# Minibinder design against a DUF2190 domain-containing protein

The target is a DUF2190 domain-containing protein from Enterobacterales.

Target sequence: MNIPVLTTAHKVEAVVLPRQLVTHGTVTDEIVPAADGSKLIIGVTTIIGSAIGEAADVIRYGLAPVKYGADITAGQPLTADAEGRAVPAAAGNFYIGFAEYAGAEDDLGSVWIAPGQLAAAAAGG

Starting binder: SRKNNLRIMPVAMLDMAGINDKELKKRIKELFGDPNLDVSDKEDKKKVQKLFDEIVEKVEKALPNKENMPDFDEEFYNKIKKQFHDMMKKAS

The two are predicted to dock like this:
Amino acid sequence: MNIPVLTTAHKVEAVVLPRQLVTHGTVTDEIVPAADGSKLIIGVTTIIGSAIGEAADVIRYGLAPVKYGADITAGQPLTADAEGRAVPAAAGNFYIGFAEYAGAEDDLGSVWIAPGQLAAAAAGG
Amino acid sequence: SRKNNLRIMPVAMLDMAGINDKELKKRIKELFGDPNLDVSDKEDKKKVQKLFDEIVEKVEKALPNKENMPDFDEEFYNKIKKQFHDMMKKAS
Repeated sequence: MNIPVLTTAHKVEAVVLPRQLVTHGTVTDEIVPAADGSKLIIGVTTIIGSAIGEAADVIRYGLAPVKYGADITAGQPLTADAEGRAVPAAAGNFYIGFAEYAGAEDDLGSVWIAPGQLAAAAAGG
Repeated sequence: SRKNNLRIMPVAMLDMAGINDKELKKRIKELFGDPNLDVSDKEDKKKVQKLFDEIVEKVEKALPNKENMPDFDEEFYNKIKKQFHDMMKKAS
């Protein structure tokens, strides 16, 4: 199910794919594909890819279709892999939200967008 | 970055053509995962160009059946082909 509540438009600094997780680029209001969970993930692109220098619409709130990058179970917090696909978040990762339903790698999945960050793993103790 | 864009473009081409070629995706990941890969280097540039050409050939051999490719965006495909070429030219 796709119920976008807020969609914003951003110029892309790199090629952006459909249904891809995105993050801030180097210029204000510009975006790139997310590549890991090391920084905030701001949303999911729509059904249209964007070449460098074009604008992409980004779903910021709601239920967003997103390409899965691994086996996912419902309710898992999701972060980005190197291709901007949604994968289970690890300790310390920023996540875009929680899986709405289960799926497999390369499936068109769904994320309830609720950005946050998982606690870091406890050090040696 | 230029290296990351040169990696993403062939992935996008395969994806929009509906080509699920895990070996080709593995080769992309291995080539661009090499920390010593320098796209300004003449030999590394040839490796990158060769892999891209193989992917273009595979996609374009499949194009006679593009009516069975509902996600194929010819305008987007041609734009990223051009941007790849422009980036490879600048890398020299």

All structures and changes in binding described here come from computer prediction, not from experiments.

## The helix 4 and helix 1 faces

Q83N, in binder helix 4, makes predicted affinity fall sharply. Q83 rests against target I52 and hydrogen bonds to its backbone, whereas the model cannot place the N83 design reliably. Asparagine keeps the amide but is one carbon shorter, which may matter while the rest of the interface offers little support.

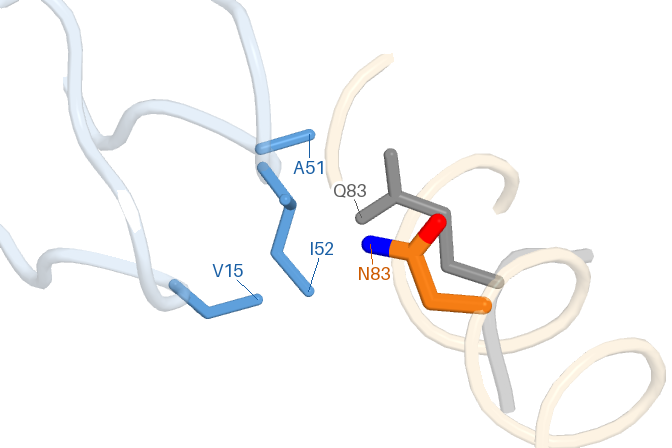
Q83N overlaid on the earlier pose by target V15, A51 and I52, with the old side chain gray, the new one orange and the target blue. Only one of the repeated predictions is pictured each time, with dashes for its possible hydrogen bonds; some don't hold up in repeat predictions, and the text doesn't count them.

With F76L, also in helix 4, the starting binder is much less likely to bind, by the model. The F76 ring covers target V15, G49, S50 and A51, and no dependable complex emerges with leucine. This binder may need the larger nonpolar surface.

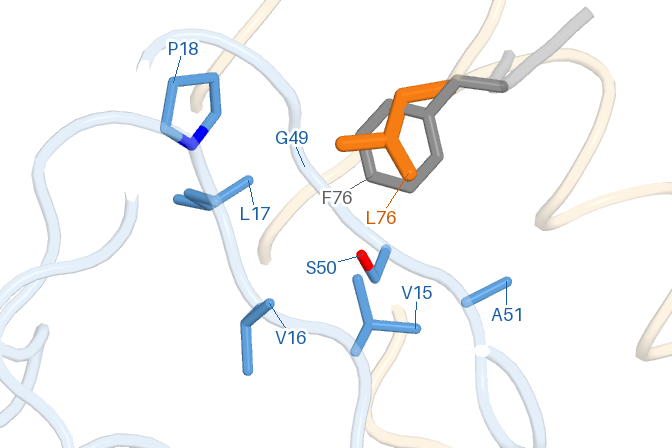
F76L beside target V15, G49, S50 and A51.

R7K + Q83L comes out far behind in the prediction. R7, in helix 1, hydrogen bonds to the backbone of target A82, as Q83 does to that of I52. Lysine has less reach than arginine and leucine has no polar group, but the new arrangement is too uncertain to say which matters.

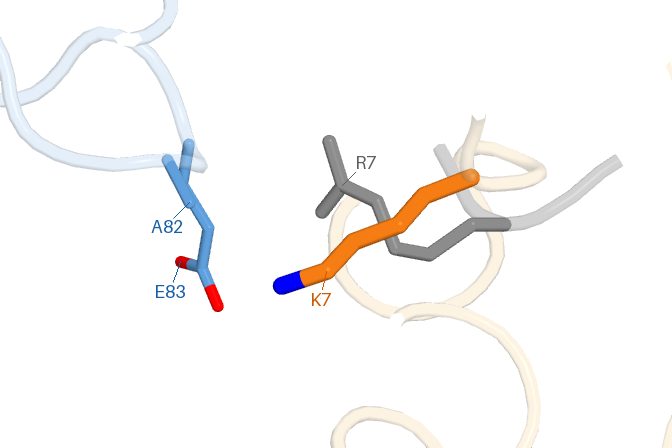
R7K overlaid on the earlier pose by target A82 and E83.

N5L + M87F is expected to hurt. In helix 1, N5 touches target A14 and I52 and hydrogen bonds to the V15 backbone, while L5 only leans on V15. In helix 4, M87 grazes target I52 and F87 finds no lasting partner. The lost contacts at position 5 are a possible cause, though the substitutions are not separated. The starting binder remains the best design so far.

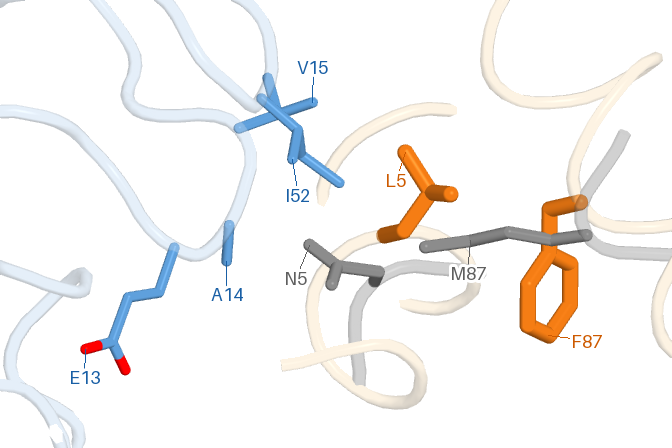
N5L + M87F near target E13, A14, V15 and I52.

## The charged patch and the start of helix 1

Predicted affinity rises with D15R + D71E. D15, in helix 1, forms a salt bridge with target K67. R15 instead lies against target L17 and K67 and reaches E83, making both a salt bridge and a backbone hydrogen bond. Loop position 71, previously unengaged, now pairs with K67 through the longer glutamate. Engaging both charges plausibly outweighs placing arginine near the positive target K67 and R85. Both substitutions are carried forward.

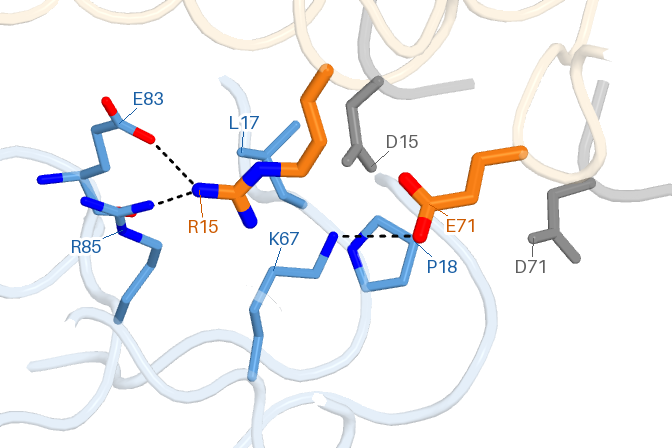
D15R + D71E among target L17, K67, E83 and R85.

Adding N5Q puts the design far ahead in the prediction, and it becomes the best design so far. In the preceding complex, N5 hydrogen bonds to the backbone of target E13 and touches A14. Q5 keeps that bond and packs against target I52 instead, suggesting that the extra length helps it reach a useful hydrophobic surface.

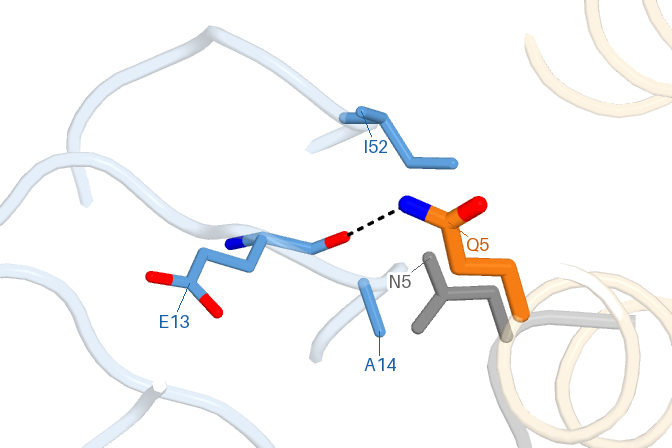
N5Q with target E13, A14 and I52.

Predicted binding is greatly reduced by R15Y + N20Y, and the model settles on no trustworthy complex. Tyrosine cannot reproduce the salt bridge from R15 to target E83, while loop residue N20 has no regular contact to lose. The missing charge may be responsible, but either bulky ring could also fit poorly.

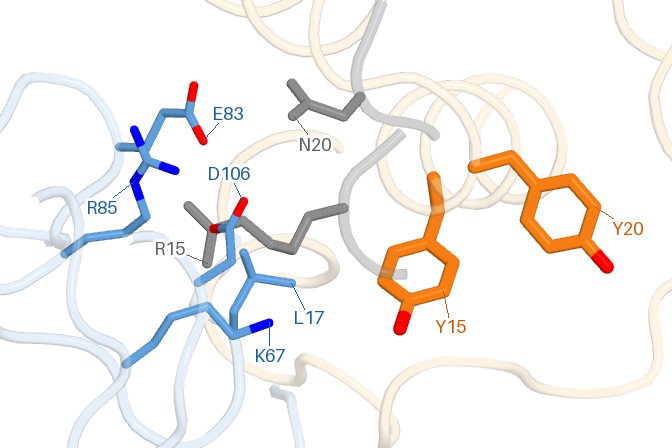
R15Y + N20Y overlaid on the earlier pose by target L17, K67, E83, R85 and D106.

## Helix 4 along the target's G49–I52 loop

K25R + F76N comes out behind in the prediction. In helix 2, R25 keeps the salt bridge that K25 makes with target E83 and adds one to D106. However, N76 only brushes the G49–A51 stretch that F76 covers, and binder E71 loses its pairing with target K67. A small polar residue probably leaves that stretch poorly packed, though R25 may contribute.

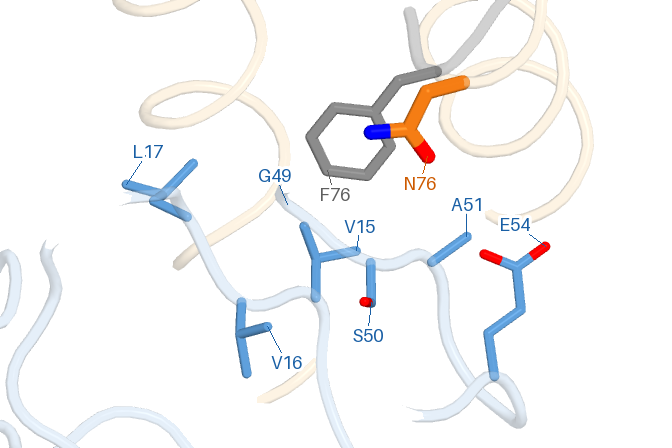
F76N near target V15, G49, S50, A51 and E54.

Q83N, now made on the best design so far, leaves predicted binding essentially unchanged. N83 gives up the contact with target A51 but still touches I52 and bonds to its backbone. The substitution that the starting binder could not tolerate may be cushioned by the contacts gained since. Q83 stays.

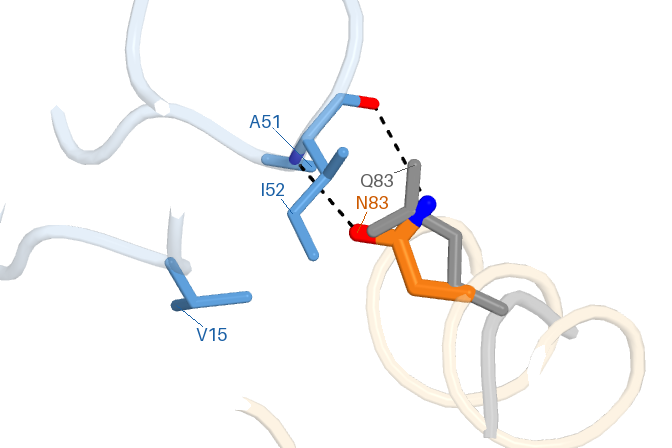
Q83N beside target V15, A51 and I52.

Q83R is expected to hurt badly. Arginine still touches target I52, but the backbone hydrogen bond and the A51 contact disappear. Elsewhere, binder K79 leaves target A51 and R15 loses its bond to the E83 backbone. This site appears to suit a neutral amide better than a long, charged side chain.

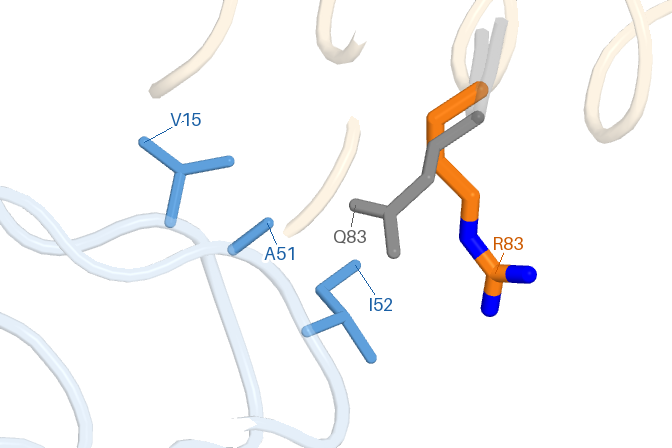
Q83R beside target V15, A51 and I52.

Predicted affinity falls steeply with R15M + F76S. M15 touches target L17 and P18 but cannot pair with E83, and S76 trades the ring's broad packing for a hydrogen bond to target E54. The binder shifts, pulling Q5 away from target E13 and I52. Weakening two anchors together probably explains the move.

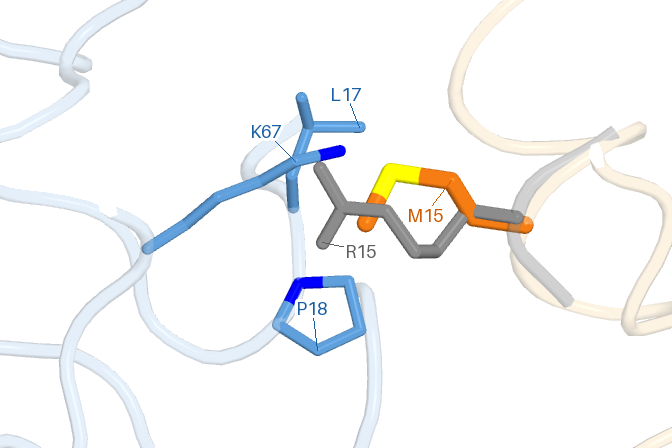
R15M by target L17, P18 and K67, with the old binder overlaid on the new pose.

## Helix 1 and the surrounding contacts

Q5M comes out about level in the prediction, so Q5 is retained. Methionine loses the hydrogen bond to target E13, keeps the I52 contact and adds A14. Since both glutamine and methionine serve here, reaching I52 seems more important than that particular bond.

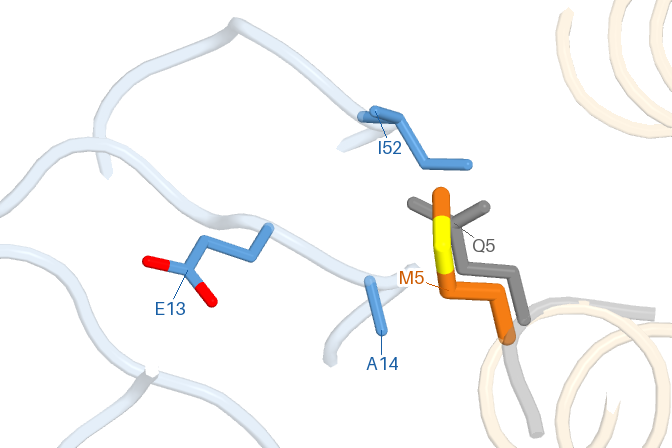
Q5M with target E13, A14 and I52.

V11K, in helix 1, makes little difference to predicted affinity and is not kept. Like valine, lysine rests against target E83, but it forms no salt bridge, and binder R15 loses its bond to the E83 backbone. With R15 and K25 already paired to that glutamate, another positive charge may have little to offer.

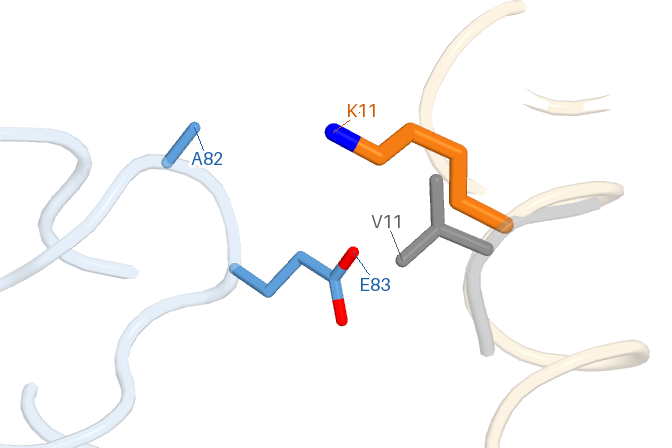
V11K next to target A82 and E83.

The R15L + F76Y design is less likely to bind, by the model. Y76 still covers target G49–A51 and adds hydrogen bonds to the V16 and S50 backbones, but binder I80 loses touch with target V15. L15 contacts target L17 and E83 without arginine's salt bridge, and the pairing of binder E71 with target K67 also goes. The lost charge pairs are a plausible cause, so tyrosine's own effect remains open.

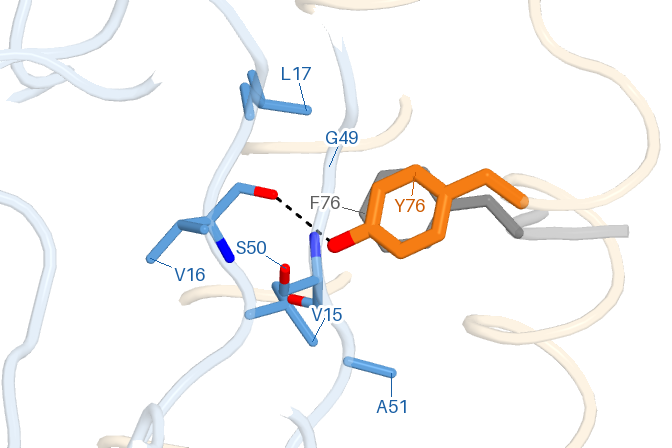
F76Y among target V15, V16, L17, G49, S50 and A51.

Predicted binding is improved by N20K + F76L, and both are carried forward. Where N20 had no regular partner, K20 reaches from its loop to form a salt bridge with target D106. L76 gives up target V15 but still covers G49, S50 and A51. Leucine did poorly in the starting binder, so the gain may come from K20, with a better supported interface tolerating the smaller side chain. No design tests K20 alone.

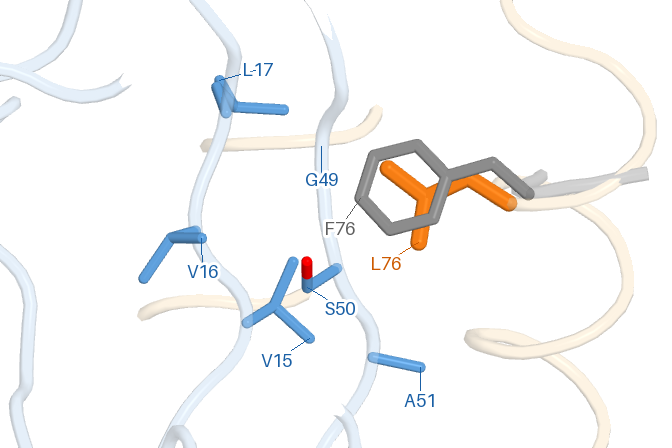
F76L among target V15, V16, L17, G49, S50 and A51.

With V11A, predicted affinity holds about steady. Alanine no longer reaches target E83, while binder M9 picks up a contact with target I52. Together with the lysine result, this suggests that position 11 contributes little. V11 stays.

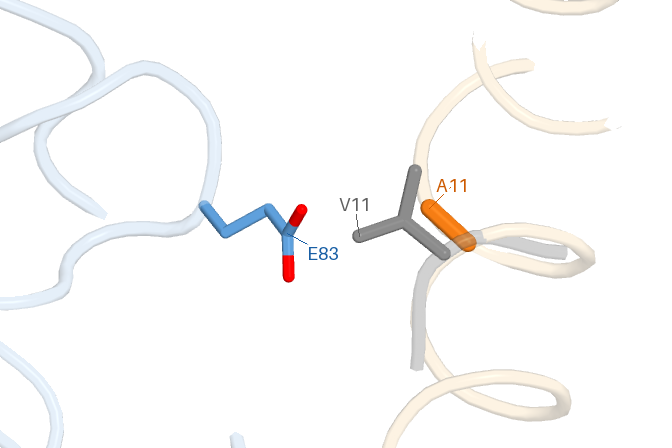
V11A beside target E83.

Q5K + M87K falls far behind in the prediction, with no reliable placement on the target. Q5 links target E13 and I52, and M87 skims I52. Two new charges near that hydrophobic residue may be unfavorable, but there are no dependable contacts to confirm this.

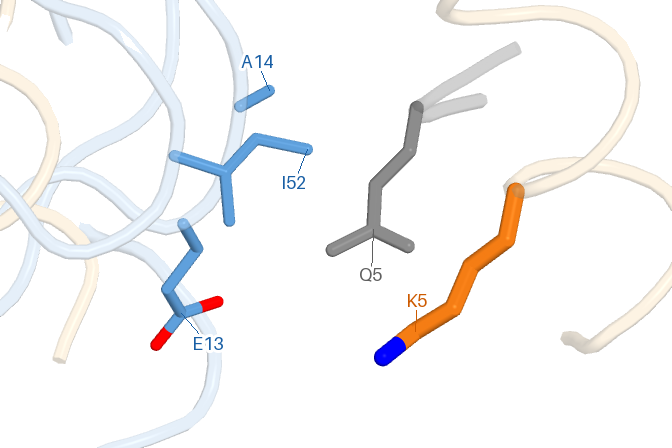
Q5K overlaid on the earlier pose by target E13, A14 and I52.

## What the target wants from a binder

The best design overall carries N5Q + D15R + N20K + D71E + F76L. Its modelled interface is confident, and it comes out far ahead of the starting binder in the prediction.

Final binder: SRKNQLRIMPVAMLRMAGIKDKELKKRIKELFGDPNLDVSDKEDKKKVQKLFDEIVEKVEKALPNKENMPEFDEELYNKIKKQFHDMMKKAS

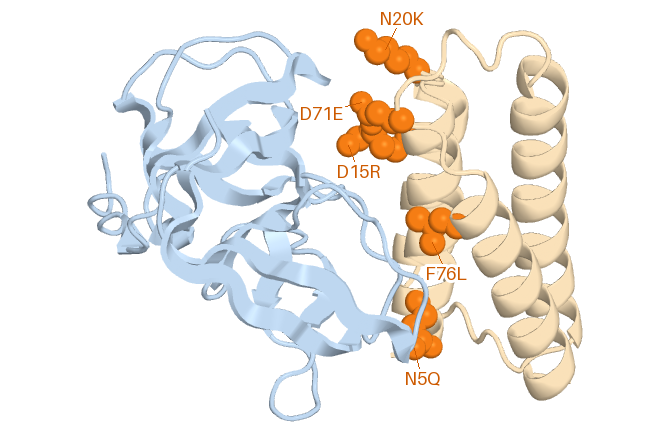
The final complex, with the target pale blue, the binder pale orange and the substituted side chains as orange spheres.

Around target I52, the predictions favor a long, uncharged side chain at binder position 5, either glutamine or methionine, and an amide at 83 that bonds to the backbone. Glutamine is the safer amide, as asparagine is tolerated only in the improved binder. Position 76 needs enough nonpolar bulk to cover target G49–A51: phenylalanine, or leucine when the rest of the interface is well supported.

At the charged patch, the predictions favor binder R15 opposite target E83, E71 opposite K67, and K20 opposite D106, although each was introduced with a second substitution. Throughout the final interface, binder I8 and I80 also pack against target V15, A12 meets L17, R7 bonds to A82, and K25 and K79 pair with E83 and E54 respectively. Position 11 accepts varied side chains.

The predictions argue against arginine at 83. On the weaker evidence of paired substitutions, they also disfavor replacing R15 with an uncharged residue, putting a small polar residue at 76, and placing lysines at 5 and 87 together.